User: What is the target, and where is its site?

Advisor: It is a YCII-related domain-containing protein from an Actinomycetes bacterium, possibly just one domain of it. The site spans a helical surface and a neighbouring strand.

User: The target sequence is MRDAKTVALVLRGHAWRDELTMREQAEIGGHLGLMVRLSREGVIEAAGPFSLPDERLEGDALGFILFADADLETATQALEDDPARAAGTVAYKVLPWYR
The starting nanobody is QVQLVESGGGLVQAGGSLRLSCAASGRIYSTDVMGWFRQAPGKEREFVAVVVGAGRYTDYAHSVKGRFTISRDNAKNTVYLQMNSLKPEDTAVYYCAVLGWGYRGFQPAYWGQGTQVTVSS

In silico complex, binder last:
Amino acid sequence: MRDAKTVALVLRGHAWRDELTMREQAEIGGHLGLMVRLSREGVIEAAGPFSLPDERLEGDALGFILFADADLETATQALEDDPARAAGTVAYKVLPWYR
Amino acid sequence: QVQLVESGGGLVQAGGSLRLSCAASGRIYSTDVMGWFRQAPGKEREFVAVVVGAGRYTDYAHSVKGRFTISRDNAKNTVYLQMNSLKPEDTAVYYCAVLGWGYRGFQPAYWGQGTQVTVSS
Repeated sequence: MRDAKTVALVLRGHAWRDELTMREQAEIGGHLGLMVRLSREGVIEAAGPFSLPDERLEGDALGFILFADADLETATQALEDDPARAAGTVAYKVLPWYR
Repeated sequence: QVQLVESGGGLVQAGGSLRLSCAASGRIYSTDVMGWFRQAPGKEREFVAVVVGAGRYTDYAHSVKGRFTISRDNAKNTVYLQMNSLKPEDTAVYYCAVLGWGYRGFQPAYWGQGTQVTVSS
């Protein structure tokens, strides 16, 4: 039987500053703080960045998130509190992932 | 890779305070997320507190919230744990850790040697 998991791509947002490293972006600490909390709460099964903190982003994607049990709507709601999303630094694309 | 040196442990009476320090050195870019864990005799190592980035974003275990404060001095690459209103159940070896992402979310990647905290009644 094939199950769908929910994933989110973390993408550069409209306020992303290309001249700055990942670490230097506005509210990126808040983004990381949310990821830590969701991981501790068991909401996130796995997550990780595609670039190191002192690198500049090459392309549009910062990383991805694999949700433990959330459906698309629940995952989207969990990400709405991201300060980096509110600041426009990052954007999310929430998708089903069929294993 | 990363070396973590804890200090500040000791013996203190219930109701007292201690401040733990953790100096990080070495070449690891993931030192943006650091935390404290503790292990009481006969128990599993448990999460205490985490600080992200320059110290603006923190989280705590329920049992220490309101009594413990984690902070970070980025210039010294040092993380602190201010422990107030200490209770005997806080008695444990306290470990500093650098955390990274993995298959099960957020996990410690490097550990310090630990520092003993003993709270007497």

Advisor: Numbering runs sequentially along each chain, not by an antibody scheme, and substitutions are always in the binder. Every structure and outcome here is computed, with no experimental check.

User: In CDR1, binder Asp32 forms a salt bridge with target Arg23. In CDR2, Arg56 and Tyr57 both bond to target Glu27, and Tyr57 lies against target Gly29, Gly30 and Gly33. Does the Asp32→Leu, Arg56→Phe, Tyr57→Gln variant show enhanced affinity?

Advisor: No, predicted affinity is greatly diminished, and no reliable pose emerges. Two salt bridges and a packing ring go at once, so their costs cannot be separated.

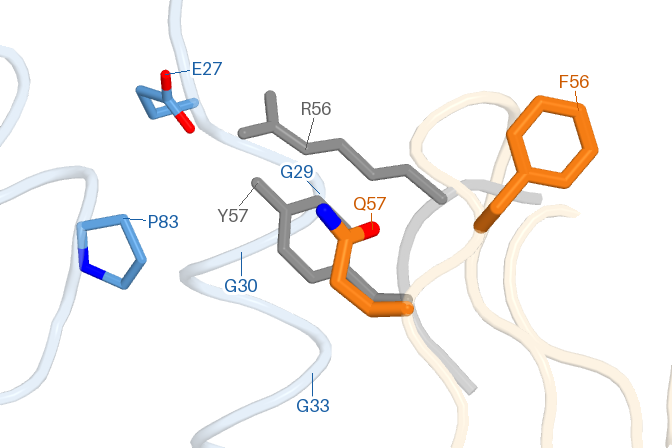
Tyr57→Gln and Arg56→Phe near target Glu27, Gly29, Gly30 and Gly33, with old side chains gray, new ones orange and target residues blue. In every panel, a dashed line is a polar contact in that particular model; a bond that most other predictions lack is treated as absent in the text.

User: Binder Val52 in CDR2 touches target Leu32 and Val36. If we introduce Val52→Leu, should we expect improvement?

Advisor: No, expect a steep decline, with no dependable placement. Leucine is also hydrophobic, so its extra length or different branching probably fits poorly against the helix.

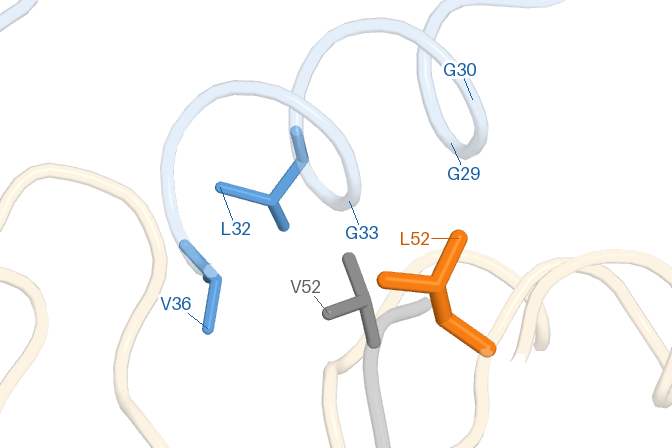
Val52→Leu beside target Leu32 and Val36.

User: Tyr57→His replaces the ring that covers the target's glycines and bonds to its Glu27. Keep or toss?

Advisor: Either, as predicted binding is comparable, so the current lead stays. Histidine rests on target Gly29 and Gly30 and hydrogen-bonds to the Gly30 backbone. Glycines leave a helix surface open, which may suit either flat ring.

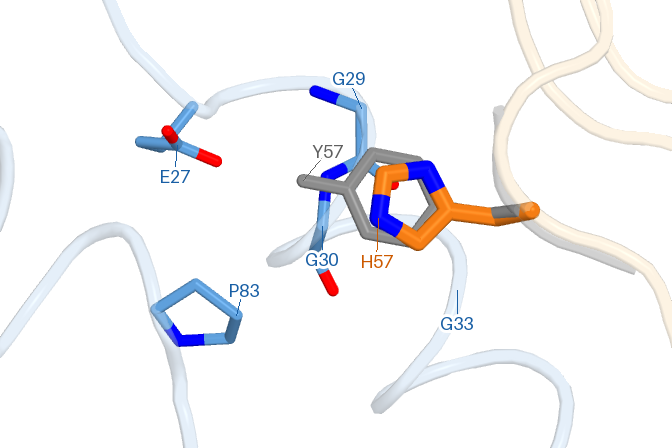
Tyr57→His near target Glu27, Gly29, Gly30 and Gly33.

User: Does Arg56→Tyr with Tyr57→Leu, changing both partners of target Glu27, enhance affinity?

Advisor: No, predicted affinity is diminished and the pose is uncertain. Losing the ring at 57 may contribute, but neither substitution is isolated.

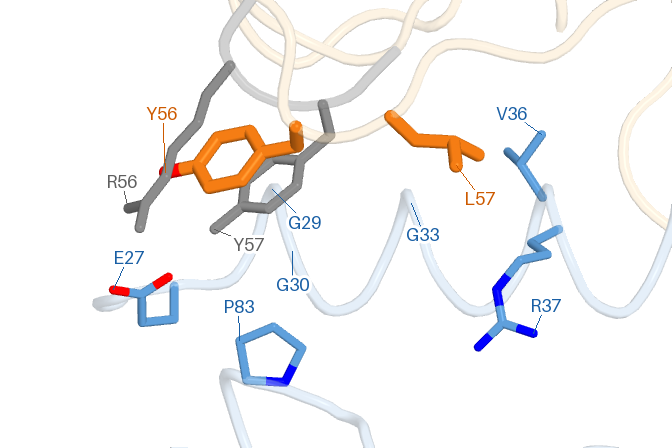
Tyr57→Leu and Arg56→Tyr near target Glu27, Gly29, Gly30 and Gly33.

User: Binder Arg56 pairs with target Glu27. In CDR3, Trp101 contacts target Met35, Ala47, Gly48 and Pro49, while Arg104 grazes target Ser39 and Glu45. Should we expect improvement from Arg56→Gly, Trp101→Phe and Arg104→Gly?

Advisor: Yes, improvement is expected, and this becomes the current lead. Gly56 makes no lasting contact, so that salt bridge appears dispensable. Phe101 keeps the same partners, and Gly104 forms a backbone hydrogen bond with target Glu45. Glycine may let the loop settle against the strand, though the three share the credit.

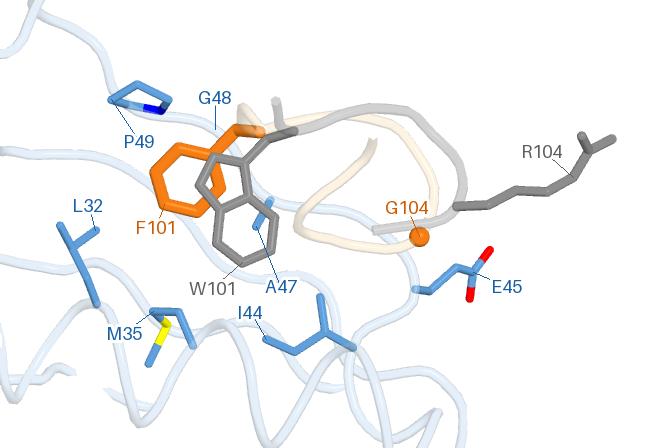
Trp101→Phe and Arg104→Gly near target Met35, Glu45, Ala47, Gly48 and Pro49.

User: Binder Tyr57 now rests on target Gly33 and Val36. Tyr57→Asp: keep or toss?

Advisor: Toss; predicted binding worsens sharply, without a trustworthy pose. A short, charged side chain probably cannot cover this nonpolar patch.

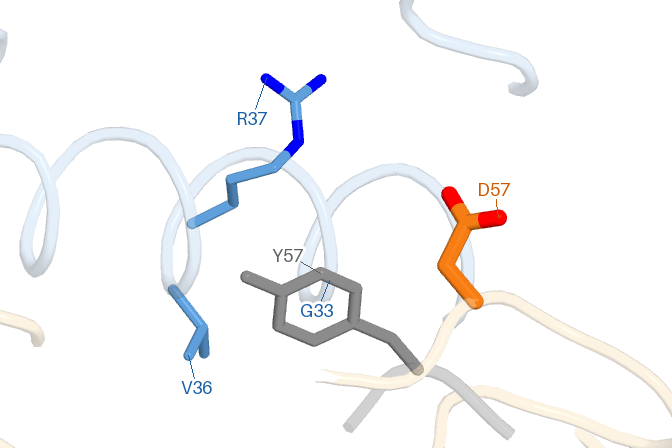
Tyr57→Asp near target Gly33, Val36 and Arg37.

User: Binder Gly105 lightly brushes target Ser39, Ile44, Glu45 and Ala46. Does Gly105→Trp enhance affinity?

Advisor: No, predicted affinity is diminished. Tryptophan reaches target Met35, Ser39 and Ala47, but the binder shifts. Despite new contacts elsewhere, the backbone hydrogen bonds from binder Gly104 to target Glu45 and binder Phe106 to target Ser39 disappear. The bulk seems to displace the loop.

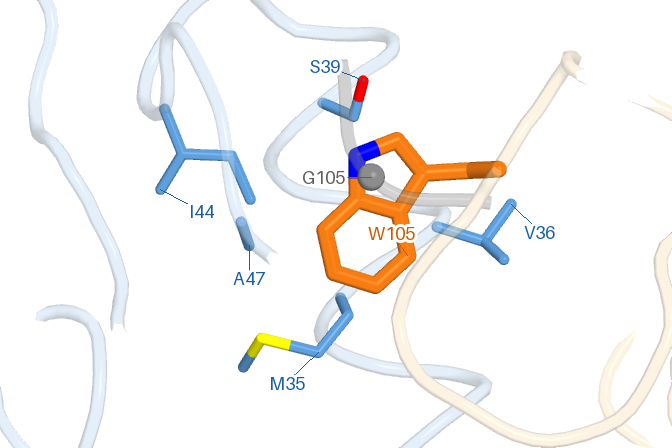
Gly105→Trp near target Met35, Ser39 and Ala47, with the old binder overlaid on the new pose.

User: Binder Phe101 sits against target Met35, Ala47, Gly48 and Pro49. Should we expect Phe101→Asp to help?

Advisor: No, expect a large decline and no well-defined pose. Aspartate would likely give up both the ring's packing and its own hydration on this hydrophobic surface.

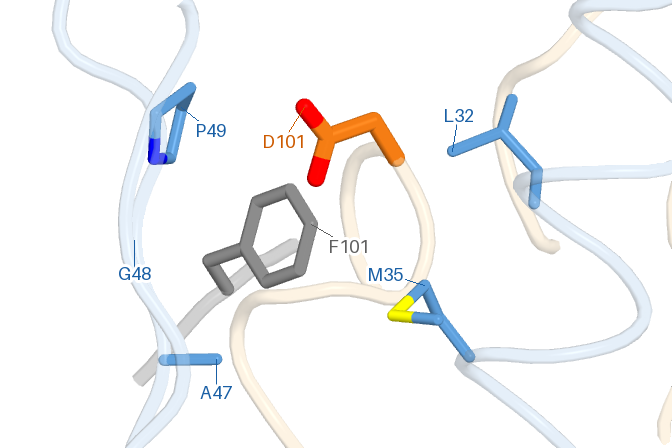
Phe101→Asp near target Met35, Ala47, Gly48 and Pro49, with the variant overlaid on the earlier pose.

User: Binder Ile28 in CDR1 only skims target Arg23. Ile28→Glu: keep or toss?

Advisor: Either; predicted binding is essentially unaffected, and the current lead stays. Despite its opposite charge, glutamate also just skims the arginine, without a salt bridge.

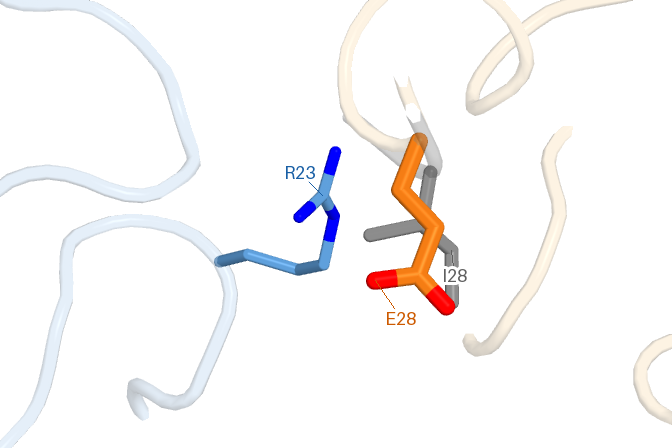
Ile28→Glu beside target Arg23.

User: Does Ile28→Leu, at that same light contact, enhance affinity over the current lead?

Advisor: No, predicted affinity is comparable, so Ile28 remains. Leucine has no persistent contact, although binder Gly104 gains a backbone hydrogen bond to target Ser39. The side chain at 28 seems to matter little.

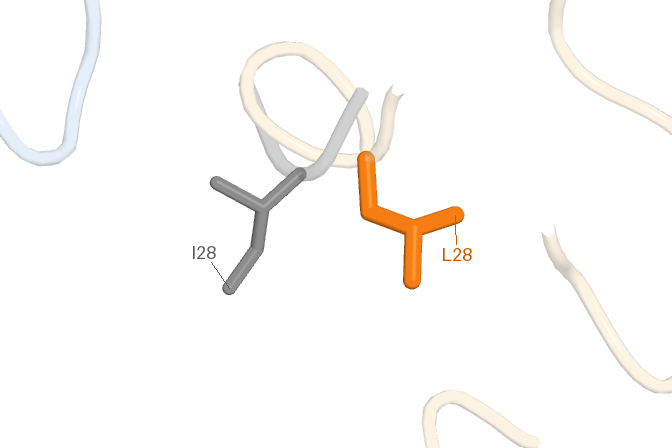
Ile28→Leu, with the old binder overlaid on the new pose and no target residue near enough to draw.

User: Binder Phe106 contacts target Leu32, Met35 and Val36, and its backbone bonds to target Ser39. Should we expect improvement from Phe106→Ile?

Advisor: Yes, improvement is expected, making this the current lead. Isoleucine gives up target Leu32 but retains the other contacts and the hydrogen bond. A compact hydrophobe may fit the helix better, though the contacts alone do not explain the gain.

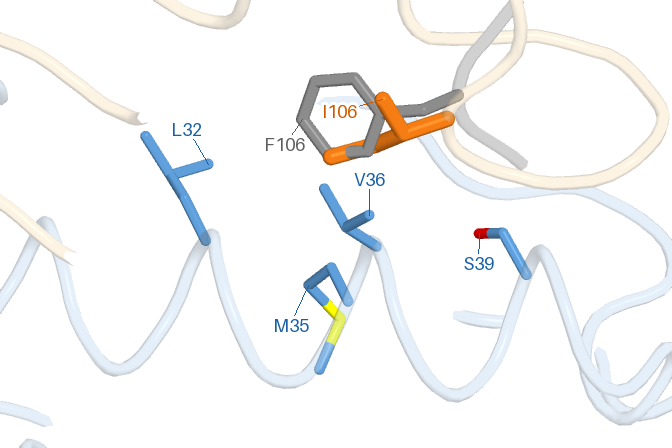
Phe106→Ile beside target Leu32, Met35, Val36 and Ser39.

User: Binder Asp32 pairs with target Arg23, Tyr57 covers target Gly33, and Phe101 touches target Leu32, Ala47, Gly48 and Pro49. Asp32→Glu, Tyr57→Ser and Phe101→Met: keep or toss?

Advisor: Toss; predicted binding is much worse. Glutamate keeps the salt bridge, but serine hardly reaches the helix and methionine loses target Leu32. Removing both rings is a plausible cause, though no substitution is isolated.

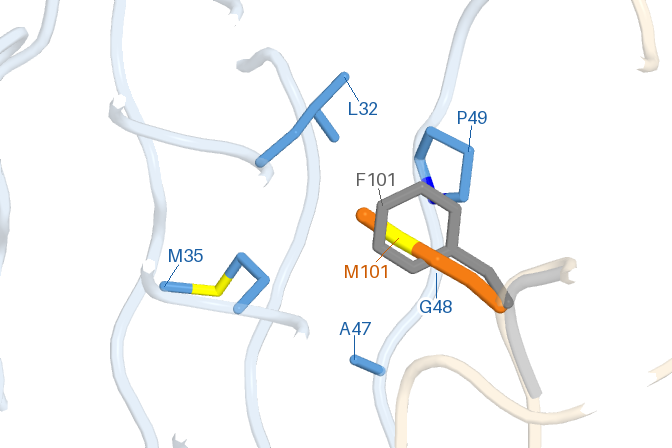
Phe101→Met near target Leu32, Ala47, Gly48 and Pro49.

User: Binder Tyr29 touches target Leu52, Gly102 bonds backbone to backbone with target Ala47, and Gly105 brushes the strand and target Ser39. Does Tyr29→Thr with Gly102→Asn and Gly105→Ala enhance affinity?

Advisor: No, predicted affinity is greatly diminished. The pose moves: Thr29 meets target Arg23, Asn102 loses steady contact, and Ala105 only grazes the strand. The salt bridge to target Arg23 and the hydrogen bonds to target Ser39, Glu45 and Ala47 all vanish. The loop may need its glycines, but Thr29 could contribute too.

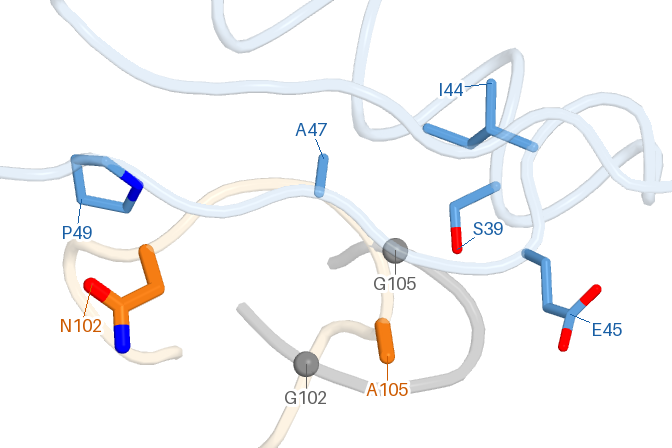
Gly105→Ala and Gly102→Asn near target Ser39, Glu45 and Ala47.

User: Binder Gly104 bonds through its backbone to target Glu45. Should we expect Gly104→Ser to help?

Advisor: No, expect a large decline. That bond is lost, along with the one from binder Gly102 to target Ala47, and binder Tyr29 trades target Leu52 for Arg23. The earlier arginine at 104 also lacked the Glu45 bond, suggesting a backbone shape that glycine adopts most easily.

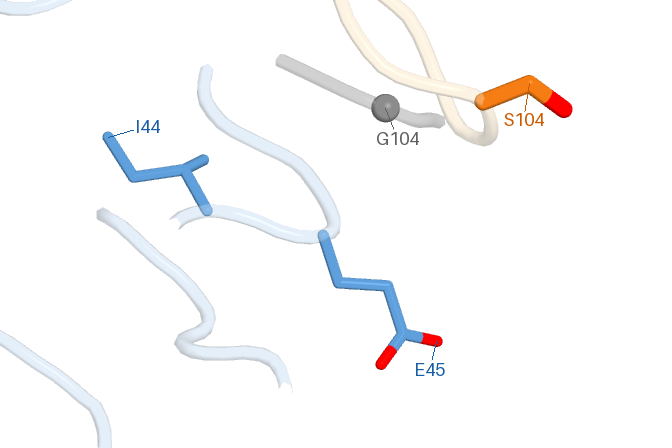
Gly104→Ser beside target Ile44 and Glu45.

User: Binder Asp32 pairs with target Arg23, and binder Val33 touches target Leu32. Asp32→Glu with Val33→Trp: keep or toss?

Advisor: Toss; predicted binding drops sharply. Both contacts survive, and Glu32 adds target Pro53, but binder Val50 loses target Val36 and binder Phe101 loses target Leu32. Tryptophan may crowd its neighbours, although glutamate is never tested alone and could share the blame.

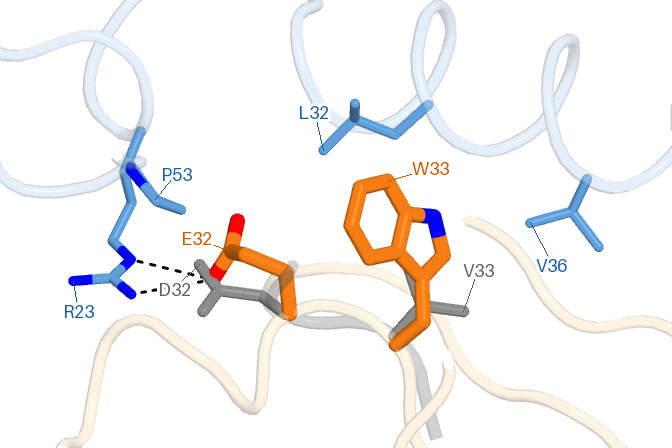
Asp32→Glu and Val33→Trp near target Arg23, Leu32, Val36 and Pro53.

User: Binder Tyr57 rests on target Gly33, and binder Tyr103 on target Ala46. Does Tyr57→Trp with Tyr103→Ala enhance affinity?

Advisor: Yes, predicted affinity is enhanced, and this is now the current lead. Tryptophan stays on target Gly33, while alanine lightly touches target Glu45 and Ala46. A broader ring may cover the helix better, or a smaller residue may ease the loop's fit.

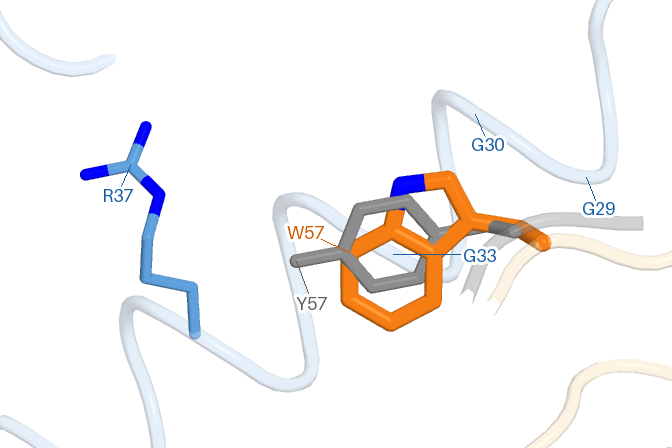
Tyr57→Trp near target Gly29, Gly30, Gly33 and Arg37.

User: Binder Ser30 grazes target Pro49 and Pro53, and Phe101 contacts target Leu32, Ala47, Gly48 and Pro49. Should we expect improvement from Ser30→Leu with Phe101→Trp?

Advisor: Yes, improvement is expected, and both carry forward. Leu30 has no stable contact, Trp101 adds target Met35, and binder Tyr29 now meets target Pro53. The larger ring may help, but this is uncertain, since the reverse swap also belongs to a variant predicted to improve.

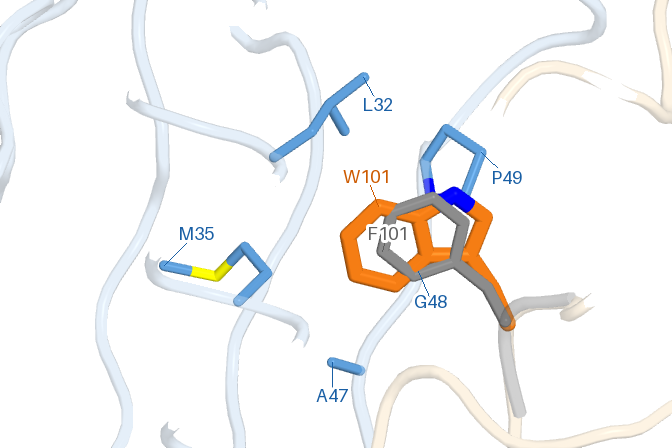
Phe101→Trp near target Leu32, Met35, Ala47, Gly48 and Pro49.

User: Which design is best overall?

Advisor: That last variant, which has a confidently modelled interface and is predicted to bind far better than the start. It carries Ser30→Leu, Arg56→Gly, Tyr57→Trp, Tyr103→Ala, Arg104→Gly and Phe106→Ile, with Trp101 restored.

Its sequence is QVQLVESGGGLVQAGGSLRLSCAASGRIYLTDVMGWFRQAPGKEREFVAVVVGAGGWTDYAHSVKGRFTISRDNAKNTVYLQMNSLKPEDTAVYYCAVLGWGAGGIQPAYWGQGTQVTVSS

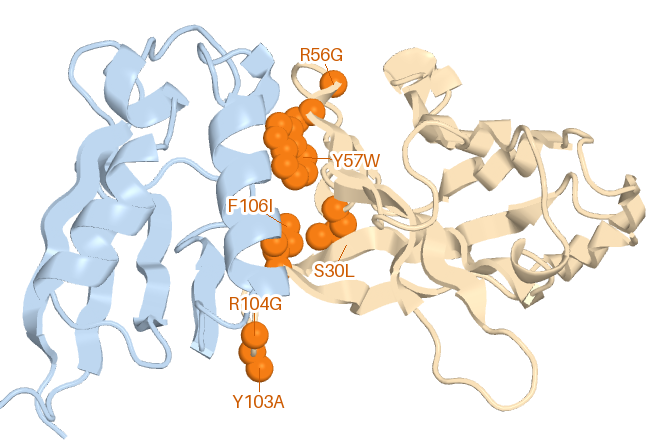
The final complex, with the target pale blue, the binder pale orange and side chains that differ from the start as orange spheres.

User: What does this target want from a binder?

Advisor: The predictions favor hydrophobic cover for the helix and backbone pairing with the strand. On the binder, that means a ring at 57 over target Gly33, an aromatic at 101 between target Met35 and Pro49, valine at 52 against target Leu32, and isoleucine at 106 on target Met35 and Val36.

They also favor binder glycines at 102 and 104, which bond to target Ala47 and Glu45, with glycine at 105 leaving the loop room. Binder Asp32 pairs with target Arg23 in every lead, whereas the salt bridge from 56 looks optional and position 28 tolerant.

Avoid aspartate at binder positions 57 and 101, leucine at 52, even a small side chain at 104, and bulk at 105 or possibly 33.